Scientist: The target is a DUF1330 domain-containing protein from a species of Aliiglaciecola, and the binder is a nanobody, numbered sequentially.

Target: MRKENKMTQQHPVHVLAQLRIEDKETFMEHYIKPLQRINSRHEVEVVSASFDIDVIEGDAHHNMTAILKFPSRQVFDAWYADDEYQPLIKIRKRLSDPKTASLICINPGMEVQQDAN

Starting nanobody: QVQLVESGGGLVQAGDSLRLSCAASGRLSNIYSMGWFRQAPGKERERVASIGRLFSQTDYADSVKGRFTISRDNAKRTLYLQMNTLKPEDTAVYYCAAEDVDDNYYWGQGTQVTVSS

A model of the two together, with the target as the first chain:
Amino acid sequence: MRKENKMTQQHPVHVLAQLRIEDKETFMEHYIKPLQRINSRHEVEVVSASFDIDVIEGDAHHNMTAILKFPSRQVFDAWYADDEYQPLIKIRKRLSDPKTASLICINPGMEVQQDAN
Amino acid sequence: QVQLVESGGGLVQAGDSLRLSCAASGRLSNIYSMGWFRQAPGKERERVASIGRLFSQTDYADSVKGRFTISRDNAKRTLYLQMNTLKPEDTAVYYCAAEDVDDNYYWGQGTQVTVSS
Repeated sequence: MRKENKMTQQHPVHVLAQLRIEDKETFMEHYIKPLQRINSRHEVEVVSASFDIDVIEGDAHHNMTAILKFPSRQVFDAWYADDEYQPLIKIRKRLSDPKTASLICINPGMEVQQDAN
Repeated sequence: QVQLVESGGGLVQAGDSLRLSCAASGRLSNIYSMGWFRQAPGKERERVASIGRLFSQTDYADSVKGRFTISRDNAKRTLYLQMNTLKPEDTAVYYCAAEDVDDNYYWGQGTQVTVSS
């Protein structure tokens, strides 16, 4: 791979969303559909998304899981801060059970960043 | 801007299977869902099956549940409809369709499926 400036040393980050959504139709129409418009202007990859969750071990509190991939933390931050995403965040929180909802950004580990070398 | 081209239609006997294909070209980033519609002579066009681009959530008309399966191959940019246990009432022109995030629909030219008794 061709070496670029410091921006090419950034590592991808993954985002895990786990939600309990009872009104799936409203969630798809009022959250997911407009979110795809926002996603079209950012470098976001949907790695996986499903309402068909099998629990192999442990207790299942969510019925929806999505995994997103961003080329860097900065791209995720820009996506999350998008002005058109802000009202969608409120919709997502209203439609999900707050006791089980999580949105986690999985960073590459700040203490062991390889690009520092 | 998305273009859809169906193939795989034909004349078959009741009880037979048939697989329709829909090749998509152009920009798919704004596409919310894709699906199959059909129209028999003298009848309104009806939705047969749909599949979401992100969540792969599927929906089927009651008349085809258990007999038809929608799927897609993202690498080939192709949508499929596997039609099993075909009946004469399945006779129609089948259309591939895409719905974008702004509720615009894009249609293929249609492919004739004829099921003889």

How does it sit?

Colleague: All structures and binding effects here are computed, not measured. In CDR1, Y32 rests on target K33, and I31's backbone hydrogen-bonds to Q36. In CDR2, L54 touches target Q36 and V46, while F55 nestles among M28, I32, A49, S50, F51 and M64. In CDR3, E99 and D103 form salt bridges with target K33, and D102 with R37. This is our first template, the design to beat.

Scientist: Binder V101 lies against target K33 and R37, and D103 sits near E29 as well as K33. What about V101I with D103R?

Colleague: The predicted effect is strongly negative, and no reliable pose emerges. Extra bulk at 101 or a positive charge facing K33 could be responsible.

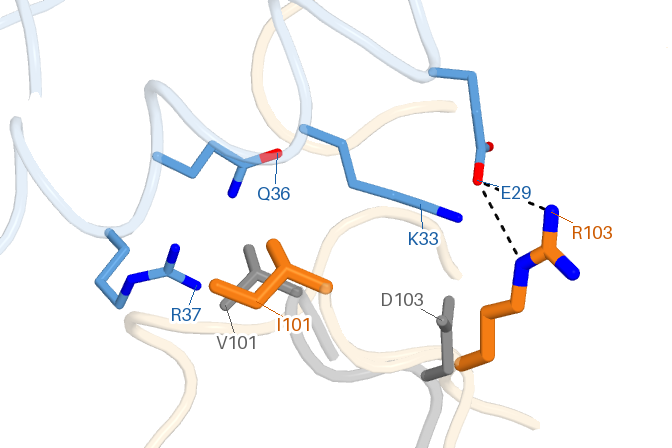
V101I and D103R near target E29, K33, Q36 and R37, with old side chains gray, new ones orange and target residues blue. Only one of the repeated predictions is pictured each time, with dashes for its possible hydrogen bonds; some don't hold up in repeat predictions, and the text doesn't count them.

Scientist: And Q57M in CDR2, where the glutamine only grazes target M28?

Colleague: It ties with the template. Methionine reaches target K24, M28 and F51, but V101 loses K33, perhaps offsetting the gain.

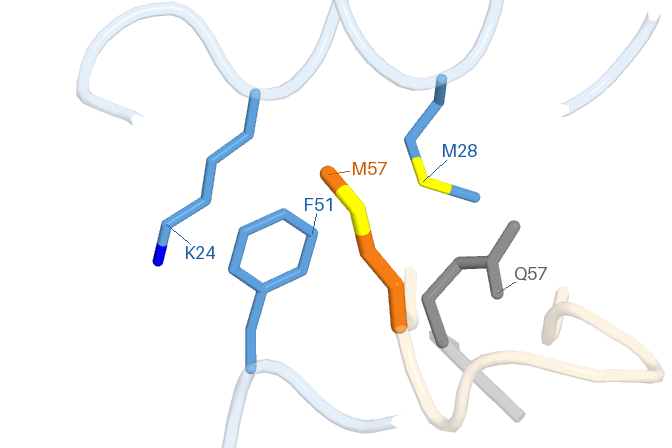
Q57M beside target K24, M28 and F51.

Scientist: What if D103S removes the charge between target E29 and K33?

Colleague: The predicted effect is neutral. Serine hydrogen-bonds to K33, and losing the repulsion from E29 may compensate for the missing salt bridge.

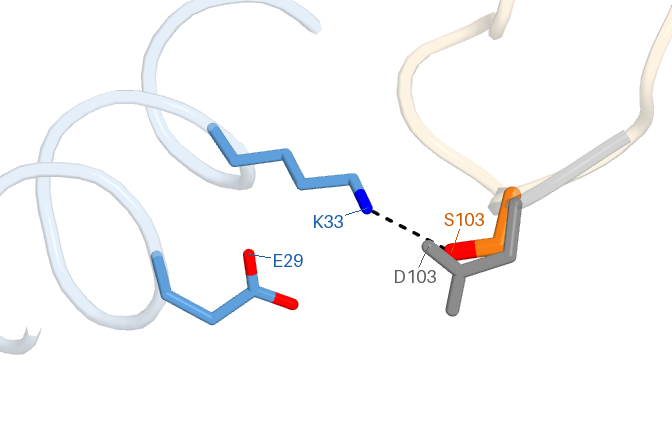
D103S beside target E29 and K33.

Scientist: Take Y32W, R53V and D103L together. Y32 and D103 meet target K33, and R53 in CDR2 brushes Q36.

Colleague: That variant is inferior by the score. Tryptophan covers target M28, I32 and K33, but valine has no stable contact and leucine hardly reaches K33. Lost polar contacts may outweigh the added packing.

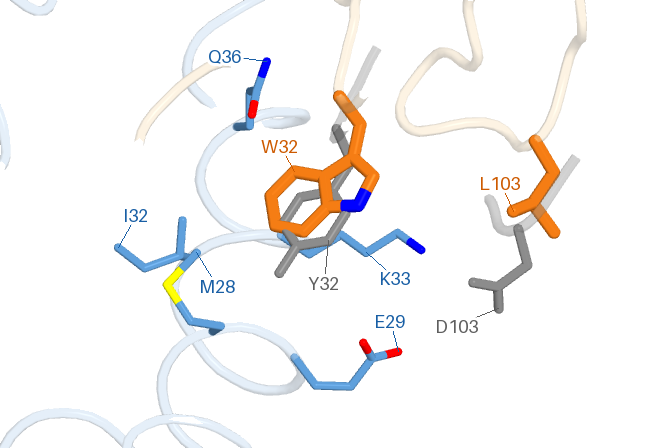
Y32W and D103L with target M28, E29, I32, K33 and Q36.

Scientist: How about Q57L, at the edge of target M28, with V101S, where valine leans on K33 and R37?

Colleague: The pair is predicted to weaken binding. L57 contacts target K24 and M28, S101 hydrogen-bonds to K33's backbone, and Y32 gains M28. Those contacts may not replace valine's nonpolar packing along the lysine and arginine chains.

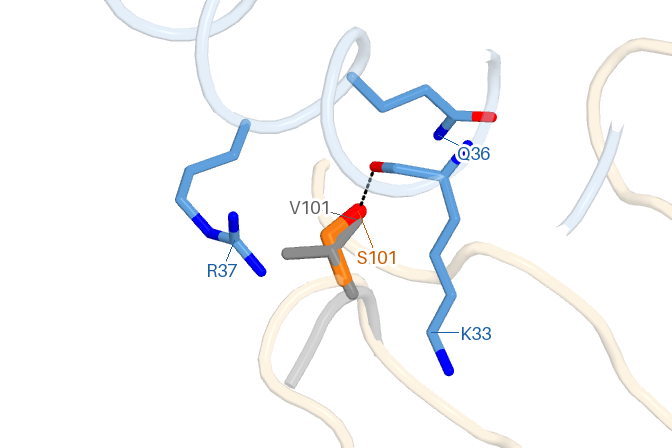
V101S with target K33, Q36 and R37.

Scientist: And V101W alone, against the same two residues?

Colleague: The calculation strongly disfavors it and finds no convincing pose. There is probably too little room against this helix for tryptophan.

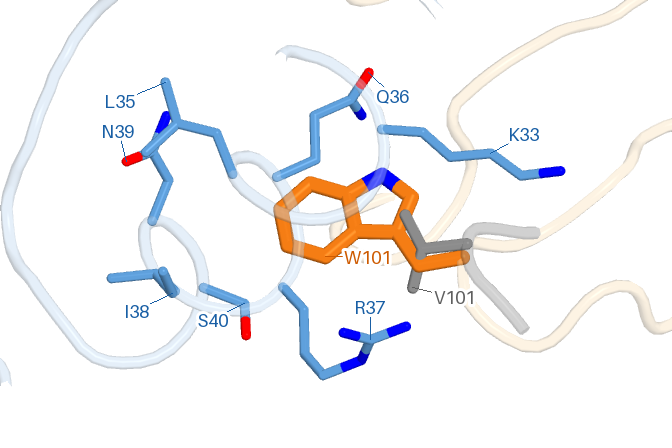
V101W, overlaid on the template's pose, along target K33 and L35 through S40.

Scientist: Binder I31 holds target Q36 through its backbone, and F55 fills the pocket around M28 and F51. What do I31K and F55M do?

Colleague: They are far inferior by the score, with no dependable pose. Losing the ring may loosen the pocket, or the lysine may disturb CDR1.

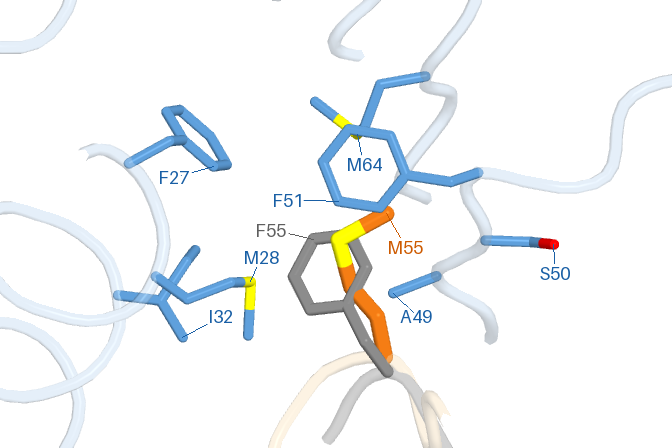
F55M, overlaid on the template's pose, among target F27, M28, I32, A49, S50, F51 and M64.

Scientist: Consider N30L, Y32N and Q57L. N30 in CDR1 skims target S40, Y32 rests on K33, and Q57 grazes M28.

Colleague: The predicted effect is positive, making this the template. L30 lies on target R37, L57 on M28 and F51, and N32 keeps K33 while hydrogen-bonding to Q36. R53 also bonds to Q36, though I31's bond and V101's contact with R37 disappear. Nonpolar packing at the edges plausibly helps, but no single mutation can be credited.

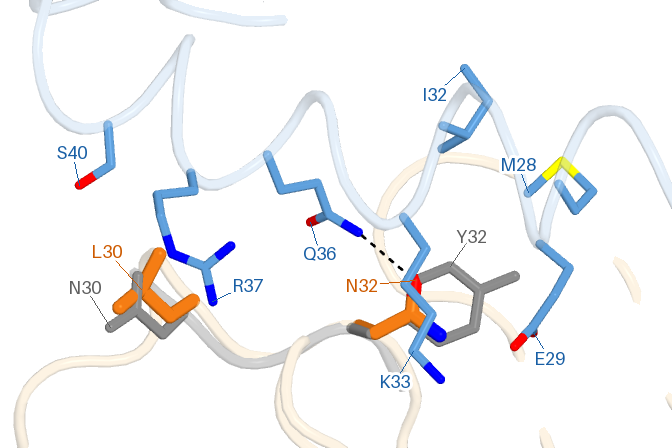
Y32N and N30L with target M28, E29, I32, K33, Q36, R37 and S40.

Scientist: What of F55Y in the pocket, L57F where leucine meets target M28 and F51, and D103E beside E29 and K33?

Colleague: They are predicted to weaken binding sharply. Y55 gains target V46 but loses S50, F51 and M64, F57 keeps only M28, and E103 behaves like aspartate. A hydroxyl may suit this greasy pocket poorly, or the neighboring rings may crowd each other.

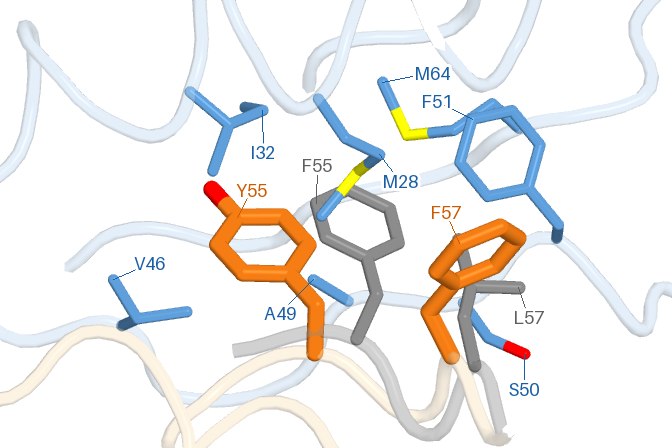
F55Y and L57F with target M28, I32, V46, A49, S50, F51 and M64.

Scientist: Binder N32 touches target K33 and Q36, while S56 in CDR2 has no lasting contact. What about N32F with S56G?

Colleague: The calculation favors the pair, which becomes the template. F32 spans target M28 and K33, I31 regains Q36, and V101 regains R37, although R53's hydrogen bond and L54's contact with V46 go. The ring probably suits those long side chains. G56 makes no steady contact, but might ease the loop's turn.

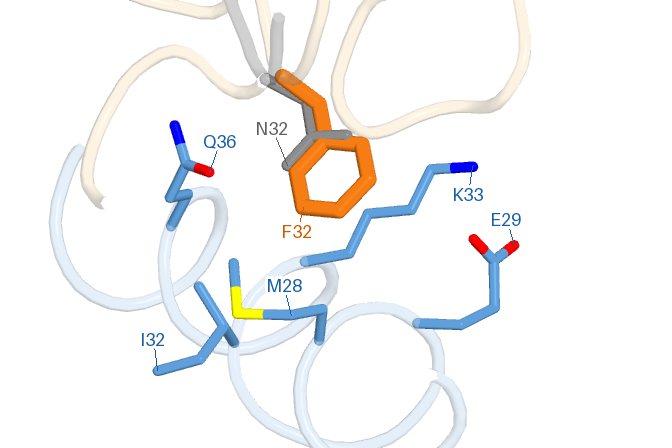
N32F with target M28, E29, I32, K33 and Q36.

Scientist: Suppose F32I replaces that ring on target M28 and K33.

Colleague: The predicted effect is strongly negative. Isoleucine touches target K33 and Q36 but not M28, and both I31's hydrogen bond and E99's salt bridge vanish. Since asparagine is tolerated here, branching close to the backbone may matter beyond the missing ring.

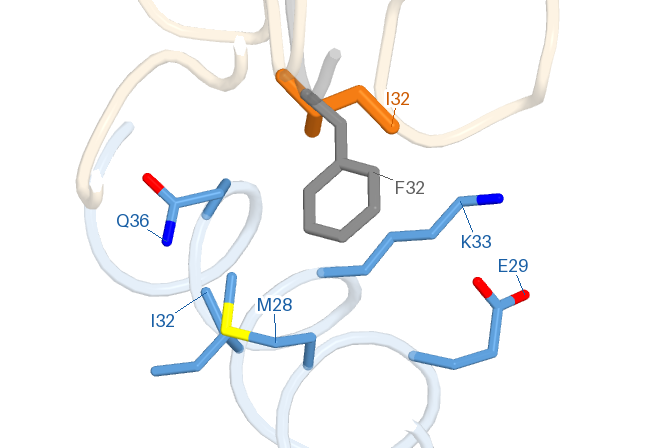
F32I with target M28, E29, I32, K33 and Q36.

Scientist: And R53P, L54F and D102G? R53 brushes target Q36, L54 rests on it, and D102 pairs with R37.

Colleague: The variant is level by the score, so the template stays. P53 meets target M28, F54 covers I32, Q36 and V46, and F55 adds F27. That packing may balance the salt bridge lost with glycine.

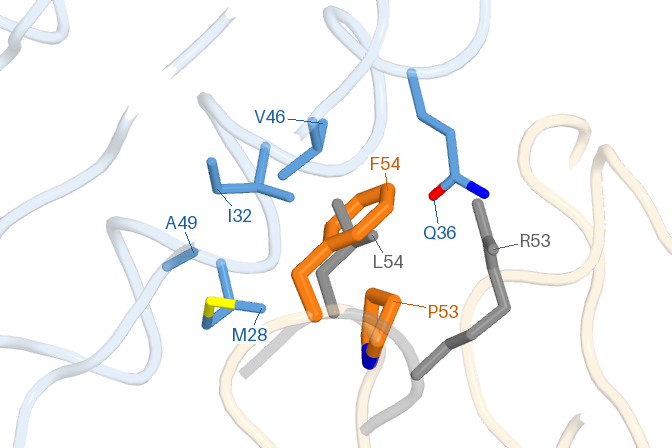
L54F and R53P with target M28, I32, Q36, V46 and A49.

Scientist: What about I31T at the backbone link to target Q36, F55K in the pocket, and D103Q next to E29 and K33?

Colleague: The combination is heavily disfavored by the calculation, and its pose is uncertain. Burying a charge in a nonpolar pocket is the likeliest cost, though it isn't isolated.

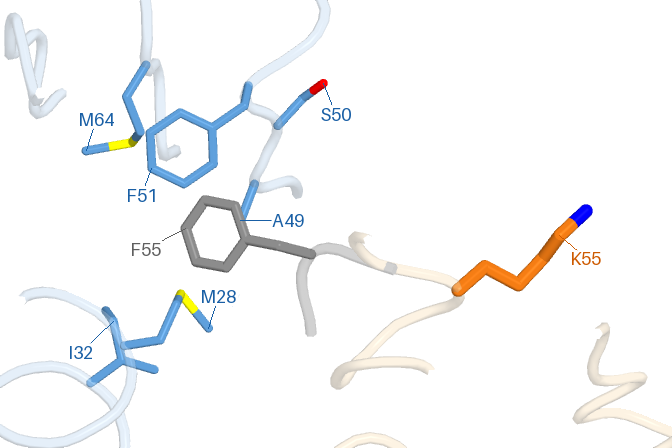
F55K, overlaid on the template's pose, among target M28, I32, A49, S50, F51 and M64.

Scientist: Binder E99 packs and pairs with target K33, near E29. What does reversing its charge with E99K do?

Colleague: Predicted binding is essentially unchanged, and the template stays. K99 sits near the like-charged K33, binder S29 gains a backbone hydrogen bond to Q36, and L54 leaves Q36. Relief from E29's repulsion may help, but the contacts don't fully explain the tolerance.

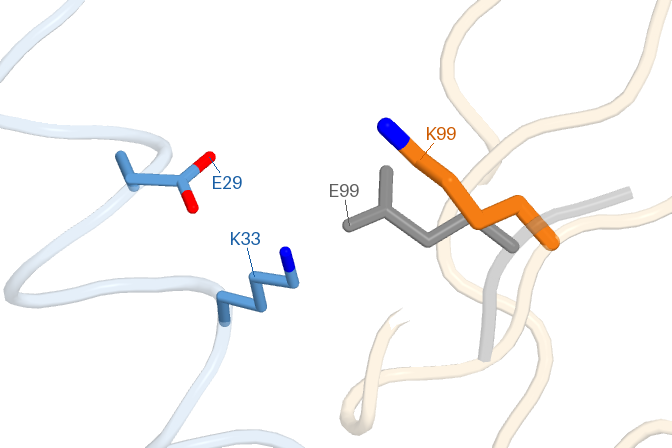
E99K beside target E29 and K33.

Scientist: Take L54V on target Q36, F55M in the pocket, and D103T by E29 and K33.

Colleague: That variant is inferior by the score. V54 touches target I32 and Q36, and T103 hydrogen-bonds to K33, but M55 lacks the ring's contacts with I32 and S50. Since serine at 103 is harmless, poorer filling by CDR2 seems likelier.

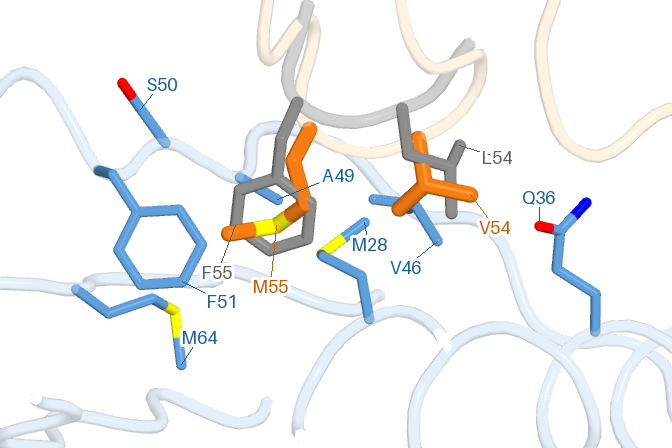
F55M and L54V with target M28, Q36, V46, A49, S50, F51 and M64.

Scientist: And G52T, where the CDR2 glycine has no consistent target contact?

Colleague: It is predicted to strengthen binding and becomes the template. Threonine meets target M28, while L54 gains I32 and V46, and F55 gains F27. It probably fills a gap and settles the loop.

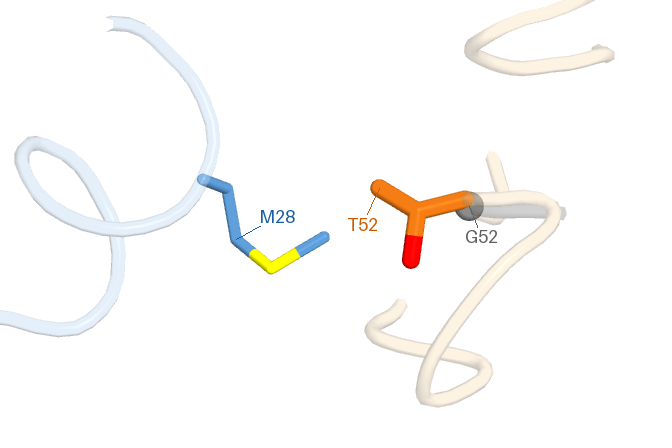
G52T beside target M28.

Scientist: Which design is best overall?

Colleague: That one, carrying N30L, Y32F, G52T, S56G and Q57L. It is far superior to the start by the score, with a confidently modelled interface.

Final nanobody: QVQLVESGGGLVQAGDSLRLSCAASGRLSLIFSMGWFRQAPGKERERVASITRLFGLTDYADSVKGRFTISRDNAKRTLYLQMNTLKPEDTAVYYCAAEDVDDNYYWGQGTQVTVSS

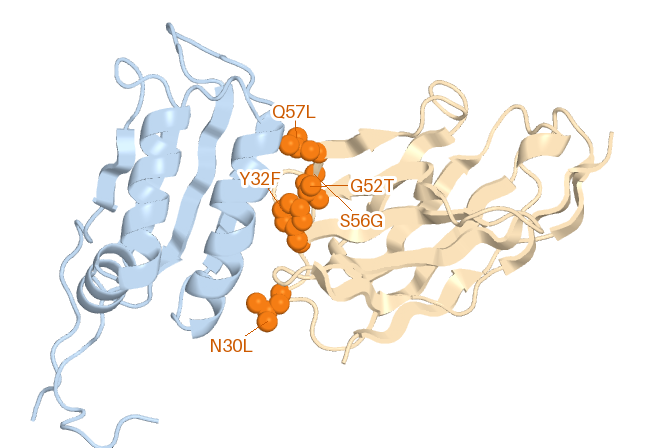
The final complex, with the target pale blue, the binder pale orange and side chains that differ from the start as orange spheres.

Scientist: So what does this target want?

Colleague: The predictions favor close nonpolar packing around target M28 and its neighboring pocket. That means phenylalanine at binder 55, supported by F32, T52, L54 and L57. Along the helix carrying target K33, Q36 and R37, they favor L30, I31's backbone hydrogen bond and a compact valine at 101. The CDR3 charges look negotiable, since E99 and D103 can each give up their salt bridge. Avoid tryptophan at 101 and isoleucine at 32. Be wary of replacing F55 too: every variant that does so is disfavored, though each also carries other mutations.